Substitutions in an antibody Fv against an anti-sigma factor antagonist

The target is an anti-sigma factor antagonist from Actinomycetes: MGLWVGSEVFNGWRVVAVVGELDFDTVPMLATRLEEDVTGGWAVLDLGGVTFMTSAGLALLLEWHRRLAEKGGALRIAAPQAQVLRLFALADVVHVLDVRGTTQEACG

The starting Fv, with heavy (HC) and light (LC) chains each numbered sequentially: VH: QVQLVQSGAEVKKPGASVKVSCKASGYPFIFSSIHWVRQAPGQGLEWMGRIEIFNGDTKYAPRLQDRVTMTRDTSTSTVYMELSSLRSEDTAVYYCARMPWFTSPGEPPEDYWGQGTTVTVSS VL: DVVMTQSPLSLPVTLGQPASISCKSSQSLVDSSGITELNWFQQRPGQSPRRLIYKLSKRDSGVPDRFSGSGSGTDFTLKISRVEAEDVGVYYCMQDLQFPYTFGQGTRLEIK

This is the structural model for those sequences.
């Protein structure tokens, strides 16, 4: 199972949805879609379909968090599964990433 | 190659229901959204709603919300649109469409549409 | 609902000449990330619709470069630099910023 990346606007909010595994081999697909669909401002990254994430995936999230913050916006993370949250905790970035329990909460 | 094949034409009386199928092939169905768009004779396009295949989530146009139901069967790669309490103004060609959710890196996205299903509602 | 208003509704054009179709939205189509959610569709006689342009100005695969989209906020234009016989059909703008997605009324492009 590879990675699938979708992008949709939900009531004005740019939502990039990710399904599958985020690792060194699949991160470029997400990176490409973020470059295409997120030029600044606020965006939501829906991780509800992400079953596995490595440090390569986390590095991409932190880079985009930083990019949007530098432009006066924000990246919000929606619906990460327990194993992804555990990675965030192990890397001590829970307080850096703006995590919301659902995509609907992230778009508020 | 991506293909969306819809069920055949339907003739219905007012008050009845219609269920149109849309069978997808040639792409990873589970990771897509299917939209339904209809076109009354001589008229423009009207978006009816969409279903996200992975989780079954739906969004419907508010003016149809009480009468439309979209479902999917992942085992047959098929989406269904059911419209109830039919009226003469529901006479239209009904299209299913896959919008480019998931594309290979470096490929321009493109949409794919079914051939259309004519639904005629007459007394 | 976002109202999409097209003009003209009928556009006769001489073969080989440019064509321009206007679309106006009742509100800004710029999303939270700065992307303009405006699309153009073509429907040739007897066929299903086909997307030509997405995100304001990006051409779909296989769309000739004589088609271009432009605009800002609420005012959008589809241009065809040199109309060819195969361009006959109805053109629709469409917003996918928010549900329900909405189309313009359509512009019928005819030769002559």
């Amino acid at each position: 199972m590879g990675l699938w990346v979708g992008s949709e606007v939900f009531n004005g909010w740019r939502v990039v949805a990710v399904v599958g595994e985020l690792d060194f081999d699949t991160v470029p697909m997400l990176a490409t879609r973020l470059e295409e669909d997120v030029t600044g401002g606020w965006a939501v990254l829906d991780l509800g379909g992400v079953t596995f994430m490595t440090s390569a995936g986390l590095a991409l999230l932190l880079e985009w968090h930083r990019r949007l913050a530098e432009k006066g916006g924000a990246l919000r993370i929606a619906a990460p599964q327990a194993q992804v949250l555990r990675l965030f905790a192990l890397a001590d970035v829970v307080h850096v990433l703006d995590v919301r329990g659902t995509t609907q909460e992230a778009c508020g | 190659q991506v293909q969306l094949v819809q069920s055949g034409a339907e003739v219905k009386k007012p008050g009845a229901s219609v269920k149109v199928s849309c069978k997808a092939s040639g792409y990873p169905f589970i990771f897509s959204s299917i939209h339904w768009v209809r076109q009354a004779p001589g008229q423009g396009l009207e978006w009816m709603g969409r279903i996200e295949i992975f989780n079954g989530d739906t969004k419907y146009a508010p003016r149809l919300q009480d009468r439309v139901t979209m479902t999917r069967d992942t085992s047959t790669s098929t989406v269904y649109m059911e419209l109830s309490s039919l009226r003469s103004e529901d006479t239209a060609v009904y299209y299913c469409a896959r919008m480019p959710w998931f594309t290979s890196p470096g490929e321009p996205p493109e949409d794919y549409w079914g051939q259309g299903t004519t639904v005629t509602v007459s007394s | 609902d976002v109202v999409m208003t097209q003009s003209p509704l009928s556009l006769p054009v001489t073969l080989g000449q440019p064509a321009s179709i206007s679309c106006k939205s009742s509100q800004s189509l710029v999303d939270s990330s700065g992307i303009t959610e405006l699309n153009w569709f073509q429907q040739r006689p007897g066929q299903s619709p086909r997307r030509l342009i997405y995100k304001l100005s990006k051409r779909d695969s296989g769309v000739p470069d004589r088609f271009s989209g432009s605009g800002s906020g609420t005012d959008f234009t589809l241009k065809i630099s040199r109309v060819e016989a195969e361009d006959v059909g109805v053109y629709y703008c469409m917003q996918d910023l928010q549900f329900p997605y909405t189309f313009g009324q359509g512009t019928r492009l005819e030769i002559k």

All structures and outcomes here are computed predictions, and none has been confirmed by experiment.

1. Q: Is the mutant with HC Phe54 to Met and LC Asp31 to Ile predicted to bind more tightly than the starting design? A: No, less tightly, so the start remains the current lead. HC Phe54 in CDR-H2 rests against target Val19 and Gly49, and LC Asp31 in CDR-L1 forms a salt bridge with target Arg14. The mutant cannot be placed reliably, but losing either the ring or the charge could explain the decline.

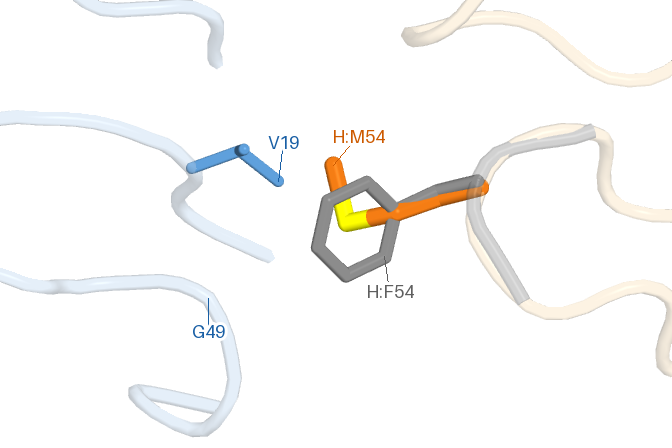
HC Phe54 to Met, with the old side chain in gray, the new one in orange, and target Val19 and Gly49 in blue. Dashes in these pictures mark polar contacts in a single prediction; the text follows the consensus of the predictions, so the two can differ.

2. Q: Would HC Glu52 to Gln with HC Thr103 to Trp be expected to bind better or worse than the current lead? A: Better, and this mutant becomes the lead. Neither original residue holds a steady contact. HC Trp103 in CDR-H3 makes a backbone hydrogen bond with target Val5, while HC Gln52 grazes target Glu8, where removing a negative charge may ease repulsion. Either substitution could be responsible.

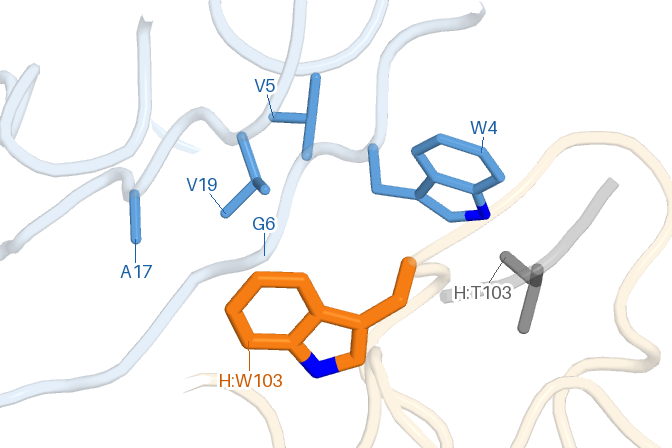
HC Thr103 to Trp, with target Trp4, Val5 and Gly6.

3. Q: Does HC Phe54 to Tyr with LC Ser33 to Glu favor or disfavor predicted binding? A: It strongly disfavors binding, and the pair is dropped. LC Ser33 hydrogen-bonds to the target backbone at Asp37, Thr39, Gly40 and Trp42. No reliable placement emerges for the mutant. Glutamate may be too large or too acidic for that niche, though the added hydroxyl at HC 54 could also interfere.

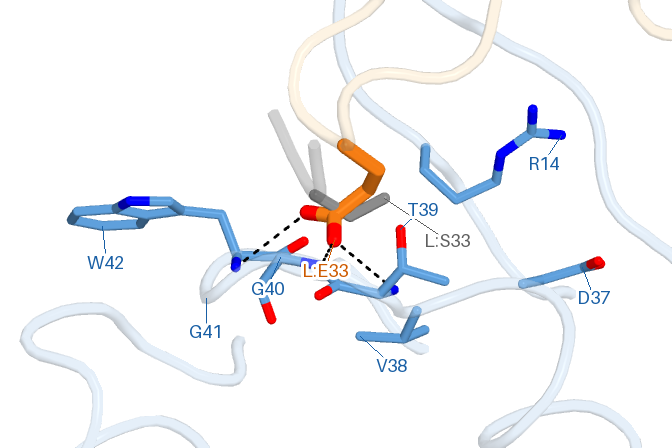
LC Ser33 to Glu, with target Arg14, Asp37, Thr39 and Gly40.

4. Q: Would HC Trp103 to Leu with LC Ser32 to Trp be worth keeping? A: No, predicted binding declines sharply. In the lead, HC Trp103 bonds to the backbone of target Val5, and LC Ser32 to that of target Gly12, Arg14 and Trp42. A rigid indole may crowd the CDR-L1 site, but the mutant's position is uncertain and the two effects cannot be separated.

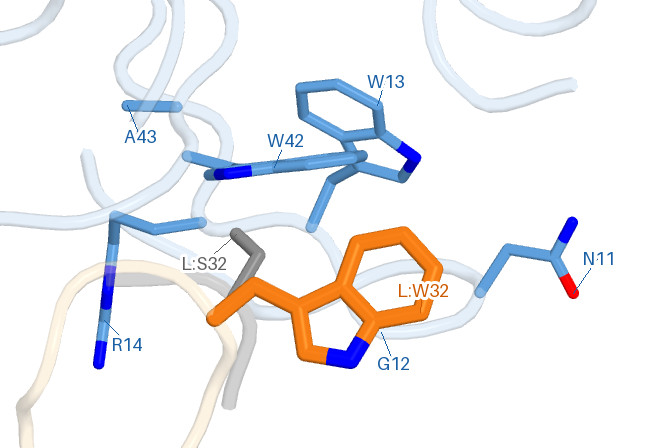
LC Ser32 to Trp, with target Gly12, Trp13, Arg14 and Trp42.

5. Q: In which direction does HC Trp103 to Tyr with LC Asp96 to Ile push predicted binding? A: Essentially nowhere, so the lead stands. HC Tyr103 trades the backbone bond to target Val5 for packing against target Arg33, perhaps an even exchange. LC 96 in CDR-L3 only brushes target Val9 with either side chain.

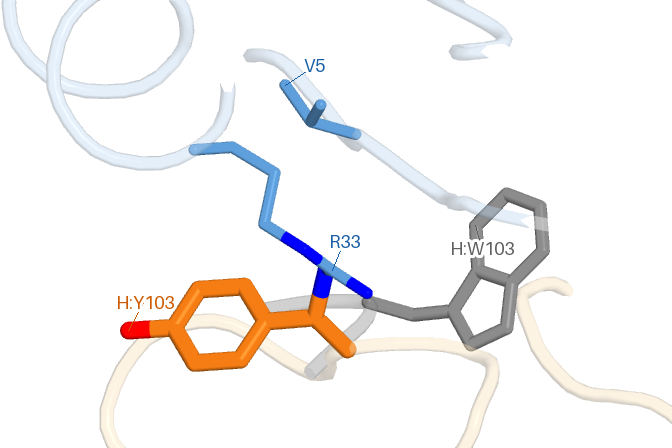
HC Trp103 to Tyr, with target Val5 and Arg33.

6. Q: Is the HC Trp103 to Met mutant predicted to bind more tightly than the current lead? A: No, about as tightly, and it is not kept. Methionine preserves the bond to target Val5, and HC Phe102 gains contact with target Ala17. A bond between backbones needs no indole, which may explain the tolerance.

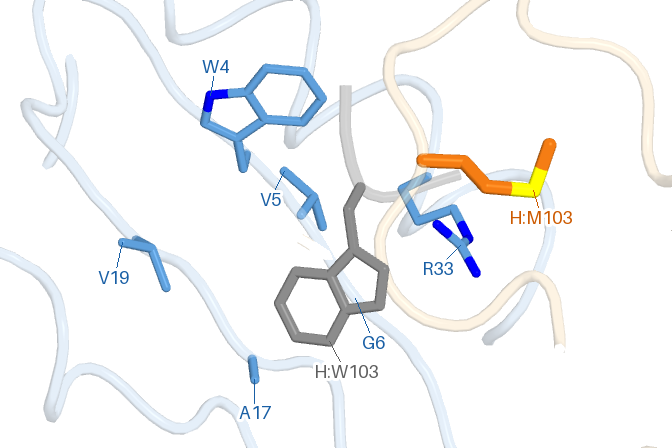
HC Trp103 to Met, with target Trp4, Val5, Ala17 and Arg33.

7. Q: Would HC Arg50 to His with LC Ser33 to Tyr be expected to bind better or worse than the current lead? A: Far worse, so the lead is unchanged. HC Arg50 in CDR-H2 forms a salt bridge with target Glu8, which the shorter, mostly neutral histidine is unlikely to maintain. Tyrosine may also overfill the target loop around LC Ser33. Without a dependable model of this complex, both explanations are tentative.

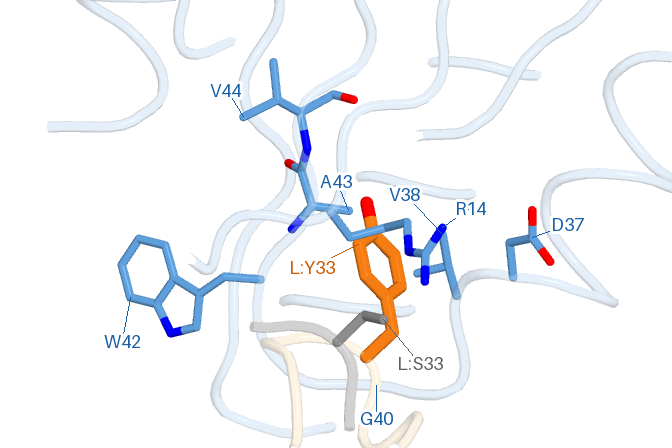
LC Ser33 to Tyr, with target Arg14, Asp37, Val38 and Trp42.

8. Q: Does LC Ser32 to Lys favor or disfavor predicted binding? A: It does neither, and serine stays. Lysine gives up the hydroxyl's hydrogen bonds to target Arg14 and Trp42 but retains the backbone bonds with target Gly12 and Trp42. This suggests that the main chain matters more here than the hydroxyl.

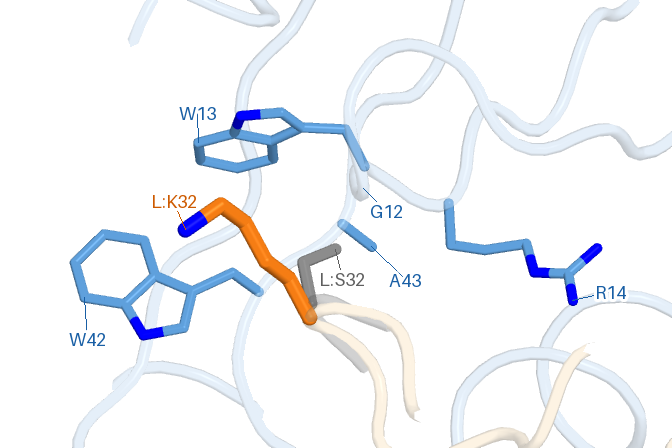
LC Ser32 to Lys, with target Gly12, Trp13 and Trp42.

9. Q: Would HC Phe31 to Val with HC Trp103 to Ala be worth keeping? A: Not especially; predicted binding barely changes, and the lead stands. In CDR-H1, HC Val31 keeps contact with target Trp4 but loses target Val19. HC Ala103 lacks the backbone bond to target Val5, while HC Trp101 and Phe102 pick up target Gly6 and Ala17, respectively. The substitutions could each be neutral or could offset one another.

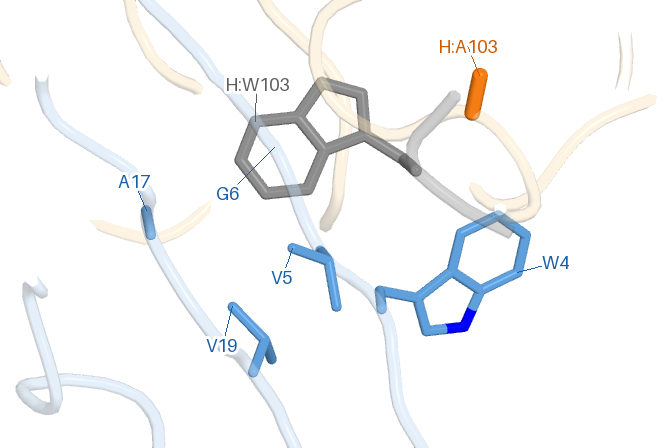
HC Trp103 to Ala, with target Trp4, Val5, Gly6 and Ala17.

10. Q: In which direction does HC Phe31 to Val alone push predicted binding? A: Steeply upward, making this mutant the current lead. Valine touches target Trp4 and Val19, as phenylalanine does, while HC Phe54 gains target Ala17 and HC Trp101 gains target Gly6. The smaller hydrophobic side chain may let neighboring loops settle against the target's strands, although some CDR-L1 contacts are lost. By comparison, HC Ala103 appears to cancel this benefit in mutant 9.

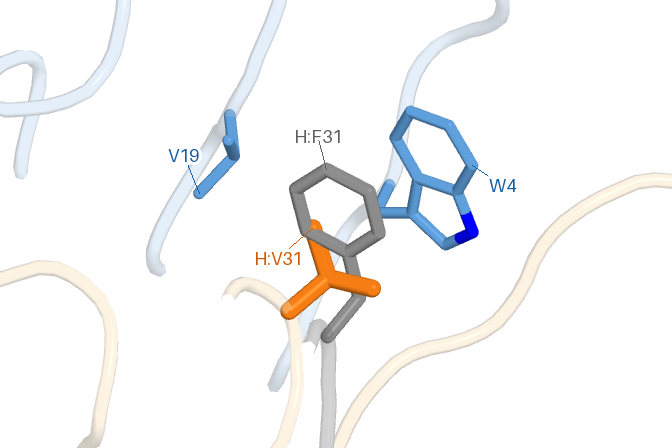
HC Phe31 to Val, with target Trp4 and Val19.

11. Q: Is the LC Tyr101 to Asn mutant predicted to bind more tightly than the current lead? A: No, much less tightly, so tyrosine stays. This CDR-L3 residue only skims target Glu8 and Val9, and asparagine makes no steady contact. So small a direct loss does not explain the drop. Contacts also shift in CDR-H2 and CDR-L1, so the ring may help support the surrounding loops.

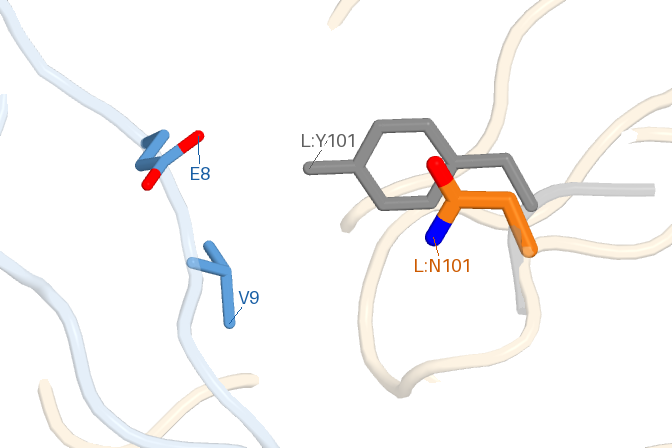
LC Tyr101 to Asn, with target Glu8 and Val9.

12. Q: Would HC Trp101 to Thr with LC Ser33 to Thr be expected to bind better or worse than the current lead? A: Worse, and neither is kept. HC Trp101 lies across target Gly6, Ser7, Glu8 and Ala17, whereas threonine offers backbone hydrogen bonds to target Ser7 and Arg33. LC Thr33 adds packing and a bond to target Asp37 but loses side-chain bonds to target Thr39 and Gly40. The new contacts may not make up for the broad indole surface, the serine's bonds, or both.

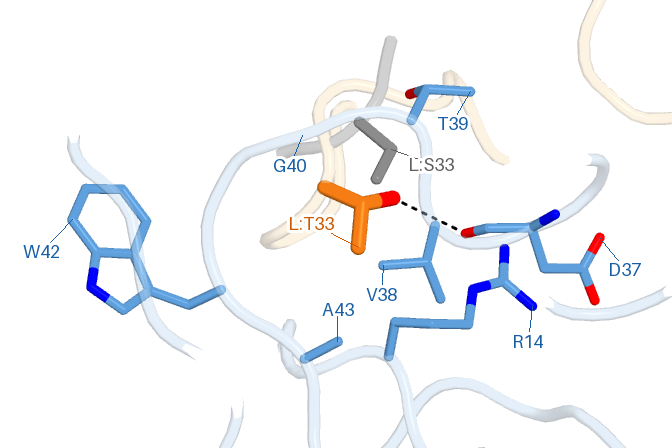
LC Ser33 to Thr, with target Arg14, Asp37, Thr39 and Gly40.

13. Q: Does HC Val31 to Tyr with HC Glu107 to Tyr favor or disfavor predicted binding? A: It strongly disfavors binding, and the lead holds. HC Tyr31 still meets target Trp4 and Val19, and HC Tyr107 in CDR-H3 reaches target Trp4, where glutamate has no steady contact. However, HC Phe54 loses target Ala17. A large ring at HC 31 may undo the fit that valine allows, though HC Tyr107 could share the blame.

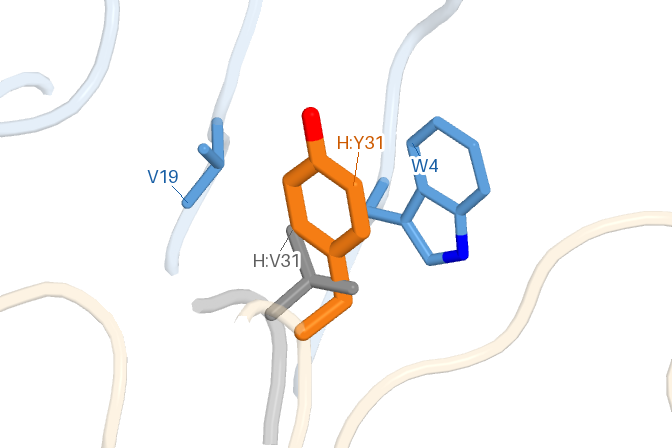
HC Val31 to Tyr, with target Trp4 and Val19.

14. Q: Would HC Pro100 to Gly with HC Trp103 to Thr be worth keeping? A: Yes, predicted binding improves, and this mutant takes the lead. HC Pro100 has no steady contact, whereas glycine lightly touches target Val5, Gly6 and Ser7. HC Trp103 makes only glancing contacts in the preceding lead, while threonine sits against target Trp4. Glycine's flexibility may help CDR-H3 fit along the strand, but neither substitution is tested alone.

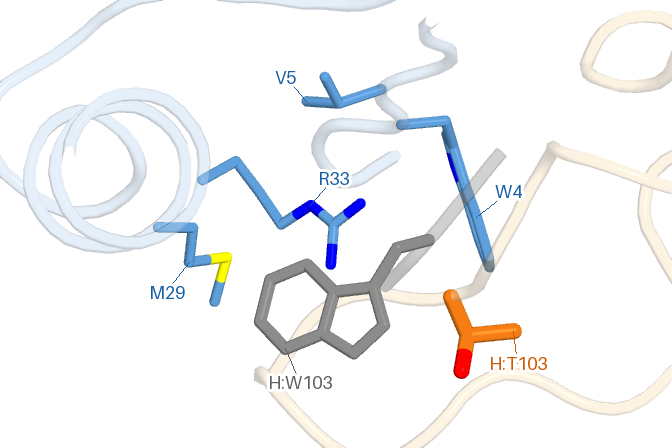
HC Trp103 to Thr, with target Trp4, Val5, Met29 and Arg33.

The best design overall is mutant 14: VH: QVQLVQSGAEVKKPGASVKVSCKASGYPFIVSSIHWVRQAPGQGLEWMGRIQIFNGDTKYAPRLQDRVTMTRDTSTSTVYMELSSLRSEDTAVYYCARMGWFTSPGEPPEDYWGQGTTVTVSS VL: DVVMTQSPLSLPVTLGQPASISCKSSQSLVDSSGITELNWFQQRPGQSPRRLIYKLSKRDSGVPDRFSGSGSGTDFTLKISRVEAEDVGVYYCMQDLQFPYTFGQGTRLEIK

It is predicted to bind far better than the start and differs from it by HC Phe31 to Val, HC Glu52 to Gln and HC Pro100 to Gly. HC 103 is back to its original threonine.

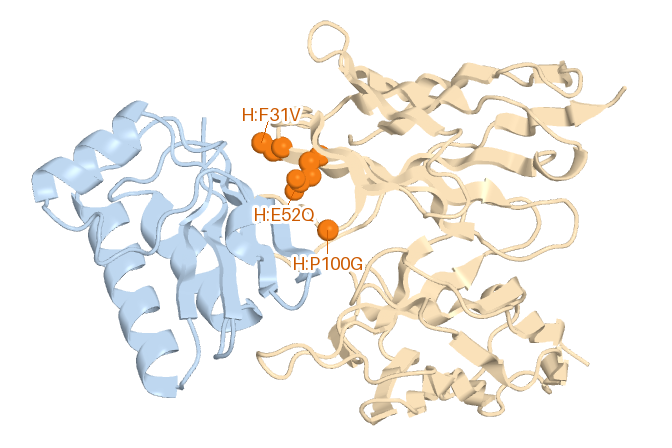
The final complex, with the target in pale blue, the binder in pale orange, and side chains that differ from the start as orange spheres.

Against this target, the predictions favor hydrophobic cover for the strand face around target Trp4, Ala17 and Val19: a compact valine at HC 31, with aromatic rings at HC 54 and HC 101. Neutral HC Gln52 and flexible HC Gly100 are also favored, each on the evidence of a paired substitution. The best design retains salt bridges from HC Arg50 to target Glu8, from LC Asp31 and Glu37 to target Arg14, and from LC Lys55 to target Asp37. Small, polar LC Ser32 and Ser33 hydrogen-bond to the target backbone between Thr39 and Trp42.

LC 32 tolerates lysine, and HC 103 accepts several side chains, though alanine appears costly. The predictions argue against a large ring at HC 31 and against asparagine in place of LC Tyr101. Less certainly, because the evidence comes from pairs, they also disfavor enlarging LC Ser33, placing tryptophan at LC 32, replacing HC Phe54 or Trp101, and removing the charge of HC Arg50 or LC Asp31.